Designing a helical minibinder against a DUF2653 protein

The site on this DUF2653 domain-containing protein from Sporosarcina posed a mixed chemical problem: greasy and aromatic side chains on its helices lay beside a loop rich in aspartates and exposed backbone. A binder had to cover the first without stranding the polar groups of the second. All structures and outcomes here were computed, and none was tested experimentally.

Target sequence: MEPLIISEQDIINSICLFMSHEKEIEPDEVEVELIYDDEAEMAFTAETCIQSETELIPTSKMIAALRLWIDLYTDLDGISAGIQLHFNENDGIYATVR

Starting binder, 80 residues: MSEQERLAEKLRQLNSRALSVLIDFVLEVYERYRRGEFSPEGFEREMDRRFEAAGLNGRSLEILREVGSRVIAKVARLAQ

In silico complex, binder last:
Amino acid sequence: MEPLIISEQDIINSICLFMSHEKEIEPDEVEVELIYDDEAEMAFTAETCIQSETELIPTSKMIAALRLWIDLYTDLDGISAGIQLHFNENDGIYATVR
Amino acid sequence: MSEQERLAEKLRQLNSRALSVLIDFVLEVYERYRRGEFSPEGFEREMDRRFEAAGLNGRSLEILREVGSRVIAKVARLAQ
Repeated sequence: MEPLIISEQDIINSICLFMSHEKEIEPDEVEVELIYDDEAEMAFTAETCIQSETELIPTSKMIAALRLWIDLYTDLDGISAGIQLHFNENDGIYATVR
Repeated sequence: MSEQERLAEKLRQLNSRALSVLIDFVLEVYERYRRGEFSPEGFEREMDRRFEAAGLNGRSLEILREVGSRVIAKVARLAQ
């Protein structure tokens, strides 16, 4: 049984979708940078930029965005999904879904 | 064309208002499930009420119902 892999770009897309809904704007108005820092309390975060204003997105909100994305775009169930974020130098940040 | 690609293509046809209505509904399903208040039949009725009240065109309404029903079905399987 192989896990589903969510690429860096699809993690970014999920955050764009989630934040566009929260801010009532179009998804293409949201710029996203994923952040990995293994020395931080939250190793995985994201920074959004909307009309030159930046906001830090905590891991919990990144996961919420991914659950929504999973339900909309896949046959998996976003609520029950075991989502885990990963980093490596070749692939960058990605997620696995069990 | 994969099912994931088919869903993505359909969701691209929604304007931001339609997409927001769908997202609001899905997030409500999550909250009610978490609180132990999930009822598949209740959500099917609520979905129909919300989507019709939004004044969306027929194609958007069709897409919302398809995706909304898929979400309800997935959560219903969890609740059993």

The binder met the target through helices 1, 2 and 4. Each trial mutated the best design so far, initially this starting binder, and was judged against it.

The first trial changed binder Glu3 to Lys, Gln4 to Glu and Leu78 to Phe. Glu3 had no steady contact, Gln4 touched target Thr74, and Leu78 lay against target Asp77, Ile79 and Ser80. The prediction, in summary, was a large setback. No reliable complex emerged, leaving the responsible mutation unclear.

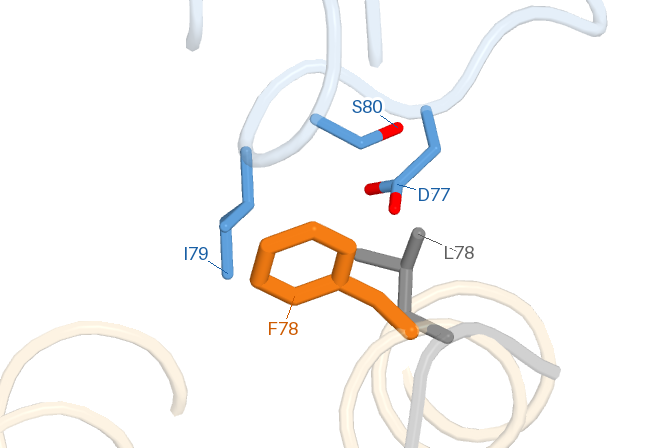
Leu78 to Phe beside target Asp77, Ile79 and Ser80, with the old side chain gray, the new orange and the target blue. Here and below, any dashes link polar atoms that lie close in one sampled model; a bond that most other predictions lack is treated as absent in the text.

Next came Tyr33 to Phe and Lys74 to Ser. Tyr33 touched target Ile79, while Lys74, on helix 4, formed a salt bridge with target Asp71 and hydrogen bonds to the backbone of target Asp71, Thr74 and Leu76. With these swapped in, predicted binding ended up much weaker. The binder could not be placed confidently, plausibly because serine lacks lysine's reach and charge.

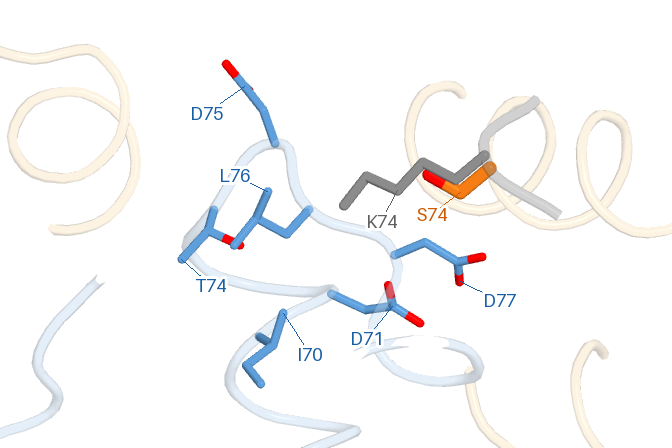
Lys74 to Ser near target Asp71, Thr74 and Leu76.

Asp24 to Phe replaced a helix 2 residue that hydrogen-bonded to target His21. It was worth a look because it severely impaired predicted binding. The pose became uncertain, suggesting that a bulky ring unable to make that bond suited this spot poorly.

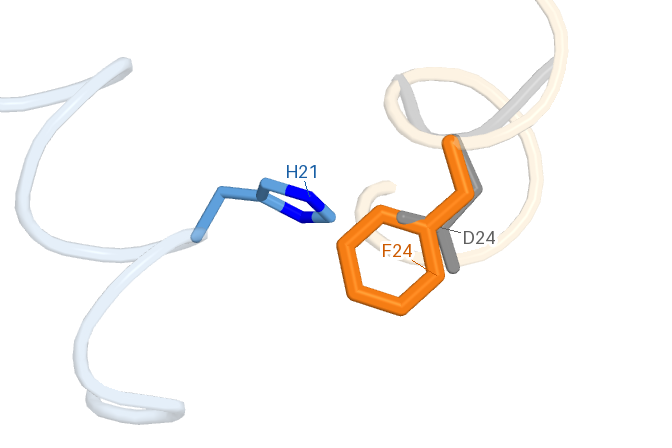
Asp24 to Phe near target His21, with the variant laid onto the earlier pose.

Leu64 to Ser altered a helix 4 residue with no steady target contact. The outcome was no real change in predicted binding. Serine likewise stayed clear, although binder Glu3 picked up target Asp75, and binder Leu7 target Tyr73 and Thr74. The starting design was retained.

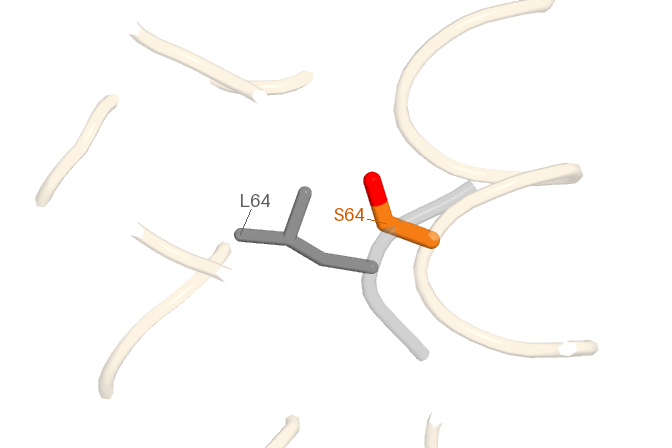
Leu64 to Ser, with no target residue close enough to draw.

Ala8 to Met, Leu27 to Thr and Leu78 to Arg followed. Ala8 touched target Tyr73, Leu27 only grazed target His21, and Leu78 met the target loop. In sum, they were a major predicted setback. Without a dependable pose, their effects could not be separated.

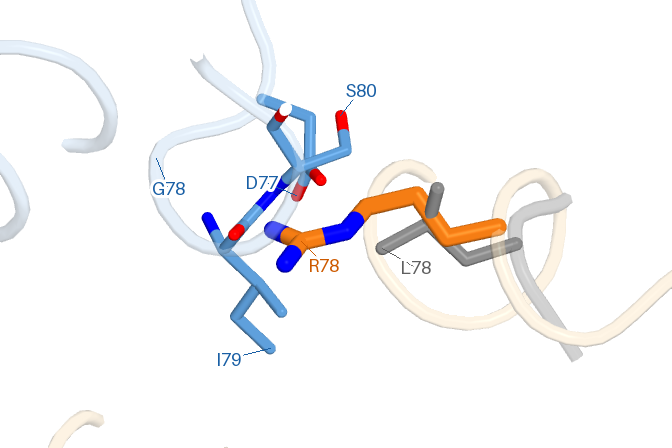
Leu78 to Arg near target Asp77, Ile79 and Ser80, with the variant laid onto the earlier pose.

Leu27 to Phe changed only that helix 2 residue skimming target His21. With it, the design ended up a stronger predicted binder. Phe27 packed against target Phe18, His21 and Leu68, so its larger ring probably filled nonpolar space that leucine had left open. This became the best design so far.

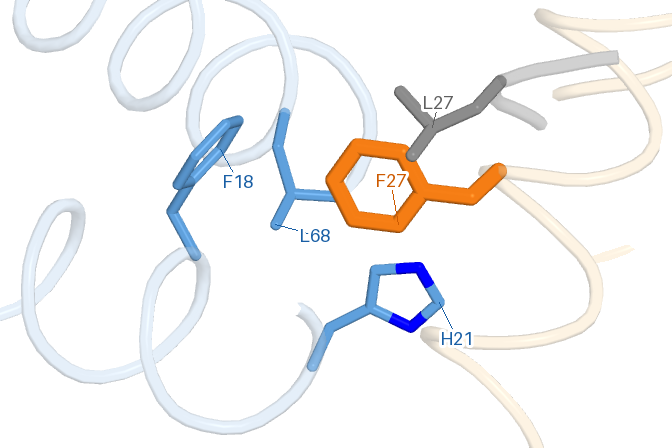
Leu27 to Phe beside target Phe18, His21 and Leu68.

Phe27 to Trp and Lys74 to Gln altered both that ring contact and the bonds to the target loop. The pair merited a look because it sharply reduced predicted binding. No convincing pose remained. Tryptophan may have been too large, or neutral glutamine a poor substitute for the charge.

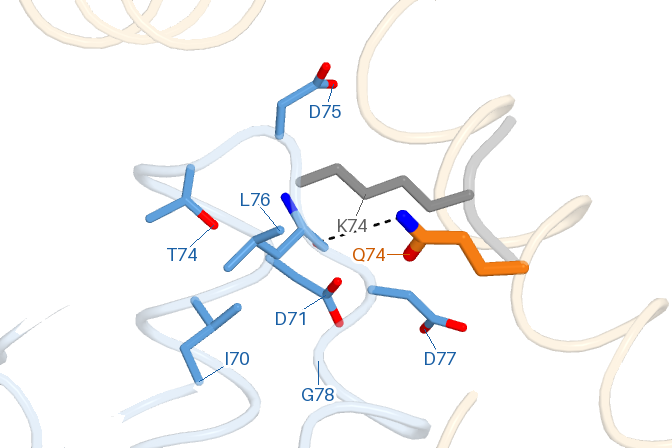
Lys74 to Gln near target Asp71, Thr74 and Leu76.

Ala8 to Ile and Leu19 to Glu changed residues resting on target Tyr73 and Leu17, respectively. The outcome was a large loss of predicted binding. Both kept their partners, but binder Val26 left target Leu68 and binder Tyr33 left target Ile79, while binder Ser16 gained target Asp28. A charge against leucine was probably costly, though the bulkier isoleucine could also have shifted the binder.

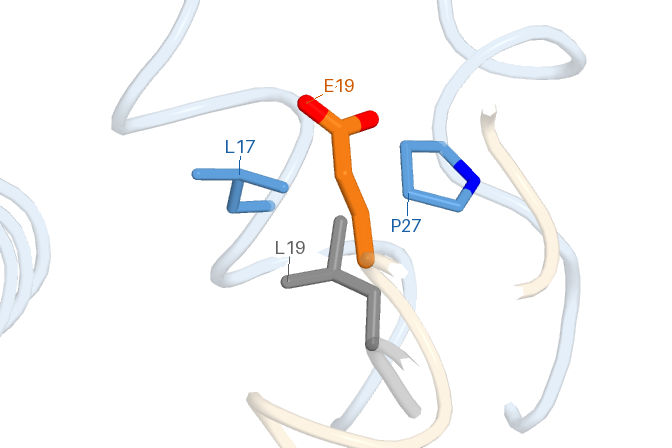
Leu19 to Glu near target Leu17 and Pro27.

Gln4 to Leu and Leu78 to Val revisited the contacts with target Thr74 and with target Asp77, Ile79 and Ser80. The summary was a predicted setback. Binder Leu4 still touched target Thr74, but Val78 retained only target Asp77, perhaps being too short to cover the rest.

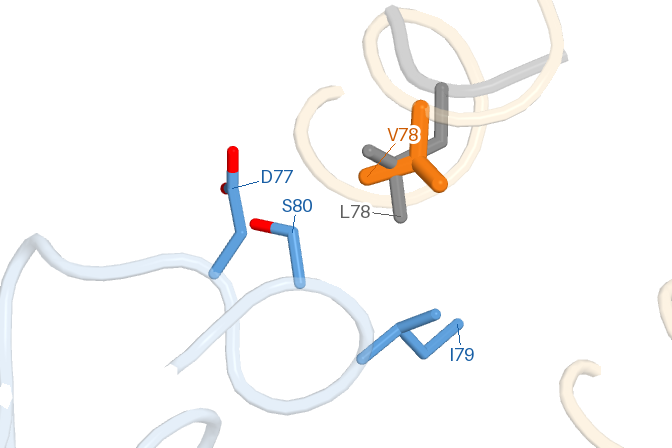
Leu78 to Val near target Asp77, Ile79 and Ser80.

Glu3 to Lys, Phe27 to Tyr and Lys74 to Ile came together. Glu3 now lay against the like-charged target Asp75, Phe27 occupied the patch around target Phe18, and Lys74 held the loop. Once they were swapped in, predicted binding was far weaker. No trustworthy pose was found. Isoleucine could not supply lysine's bonds, although the other mutations may have contributed.

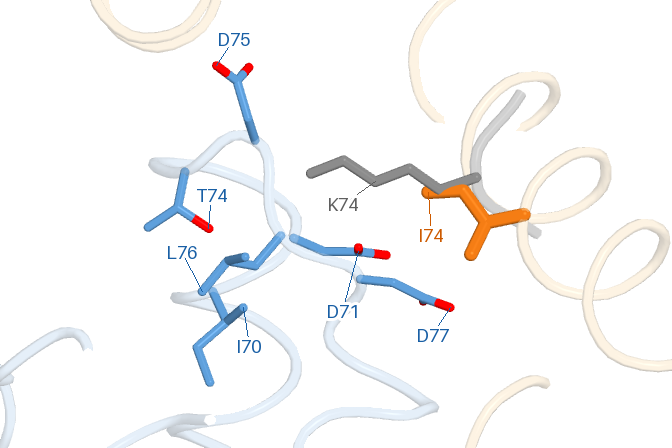
Lys74 to Ile near target Asp71, Thr74 and Leu76.

Asp24 to Ser returned to the hydrogen bond with target His21. It deserved a look because it improved predicted binding, and it was carried forward. Serine kept the bond, so the contacts did not explain the gain. Together with the phenylalanine result, it suggested that a small polar group suited this position.

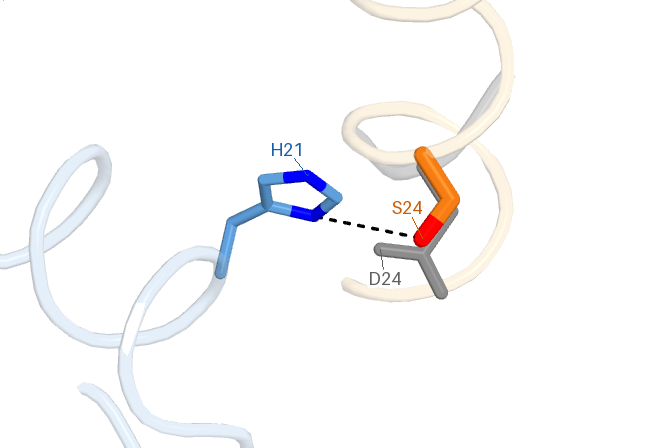
Asp24 to Ser beside target His21.

On helix 1, Gln4 to Ile, Leu7 to Phe and Leu11 to Ile changed residues that together covered target Leu72, Tyr73 and Thr74. The outcome was a steep loss of predicted binding. Ile4 additionally reached target Leu4 and Ile11 kept its partners, but Phe7 lost target Thr74 and binder Val26 lost target Leu68. The new shapes may have seated the helices less well.

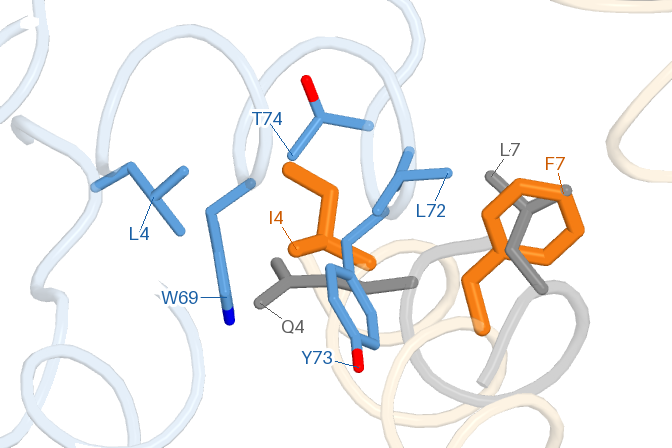
Gln4 to Ile and Leu7 to Phe near target Leu4, Tyr73 and Thr74.

Glu3 to Ile, Glu52 to Arg and Gly58 to Glu were tried next. Only Glu3 touched the target, at Asp75. In summary, this was a predicted improvement, and all three were kept. Ile3 packed on target Asp75 without the charge repulsion, a plausible reason for the gain. The other two remained outside the interface, but could have helped indirectly.

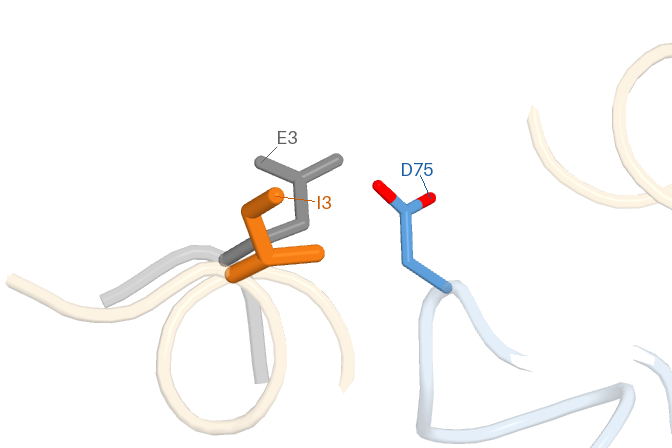
Glu3 to Ile beside target Asp75.

Leu7 to Phe and Leu78 to Thr replaced leucines on target Tyr73 and Thr74 and on target Asp77, Ile79 and Ser80. With both swapped in, the binder was predicted to be weaker. Phe7 added target Asp75, while Thr78 kept only a hydrogen bond to target Asp77. That bond may not have repaid the lost packing.

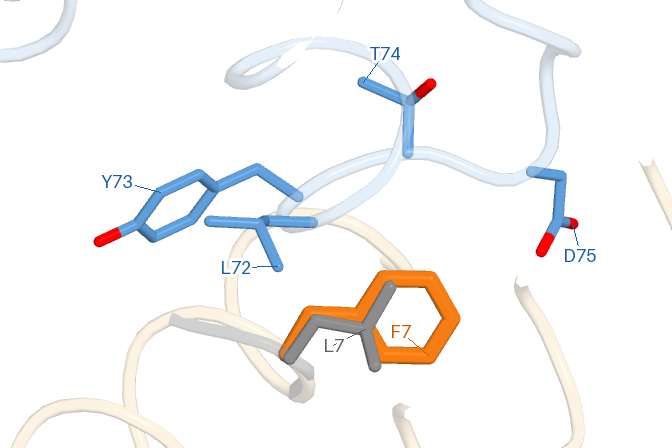
Leu7 to Phe near target Tyr73, Thr74 and Asp75.

Glu28 to Phe and Tyr30 to Trp both lay on helix 2. Glu28 had no steady contact, whereas Tyr30 hydrogen-bonded to target Asp71 and the target Arg67 backbone and packed on target Asp71 and Ile79. The pair was worth examining because it improved predicted binding, and both were retained. Trp30 gave up the backbone bond but added packing on target Arg67 and Leu68, while binder Val75 lost target Ile79. The broader ring probably helped, though Phe28, still without a steady contact, was never tested separately.

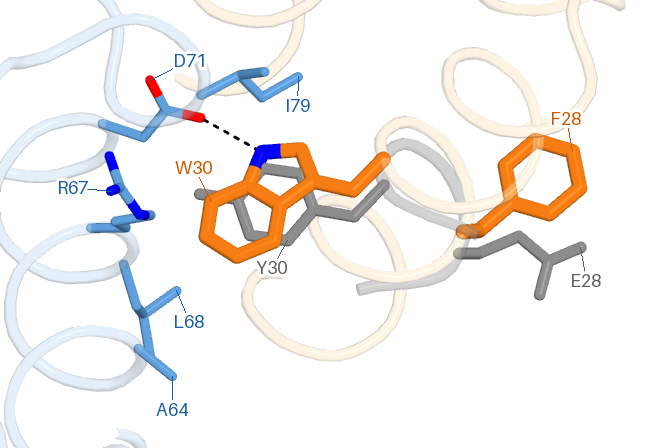
Tyr30 to Trp and Glu28 to Phe, shown with target Arg67, Leu68, Asp71 and Ile79.

Lys10 to Glu, Glu31 to Arg and Val71 to Phe included just one interface residue, Val71, which touched target Asp71. The outcome was a loss of predicted binding. Phe71 kept that contact, but binder Trp30 stopped packing on target Asp71 and binder Val67 left target Leu72, possibly through crowding by the new ring.

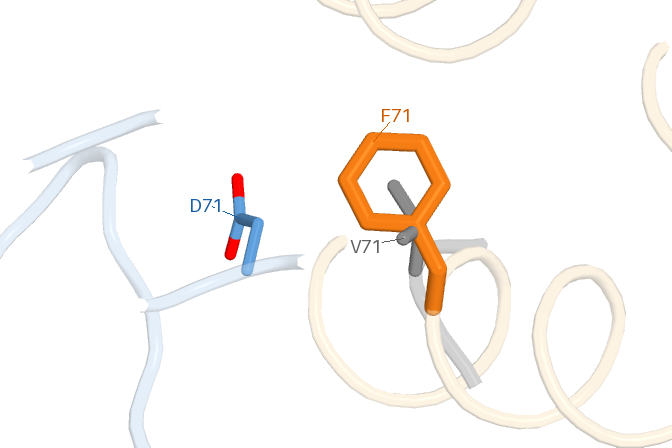
Val71 to Phe beside target Asp71.

The overall best design therefore carried Ile3, Ser24, Phe27, Phe28, Trp30, Arg52 and Glu58. Its interface was modelled confidently, and its predicted binding was far better than at the start.

Final binder: MSIQERLAEKLRQLNSRALSVLISFVFFVWERYRRGEFSPEGFEREMDRRFRAAGLNERSLEILREVGSRVIAKVARLAQ

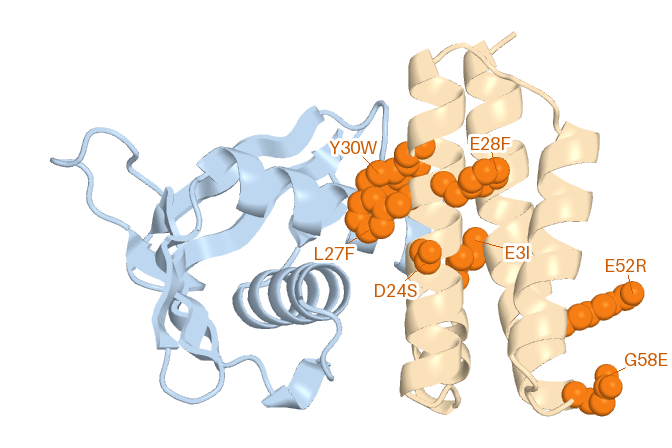
The final complex, with the target pale blue, the binder pale orange and the mutated side chains as orange spheres.

Against this target, the predictions favored a nonpolar face on helix 2: Leu19, Leu22, Ile23 and Val26 over target Leu17, Leu68 and Leu72, with Phe27 reaching target Phe18 and His21. Trp30 suited the boundary with the loop, combining broad packing with a hydrogen bond to target Asp71. On helix 1, Leu7, Ala8 and Leu11 covered target Tyr73.

The acidic loop appeared to want positive partners, binder Lys74 for target Asp71 and the nearby backbone and binder Arg70 for target Asp75, with Leu78 covering target Ile79. Every variant replacing Lys74 or Leu78 fared worse, though each carried other mutations. The predictions also favored a small polar residue at binder position 24, although its bond to target His21 was not seen in the final model. They argued against bulk there and, more tentatively, against bulk at binder position 71 or acids at binder positions 3 and 19.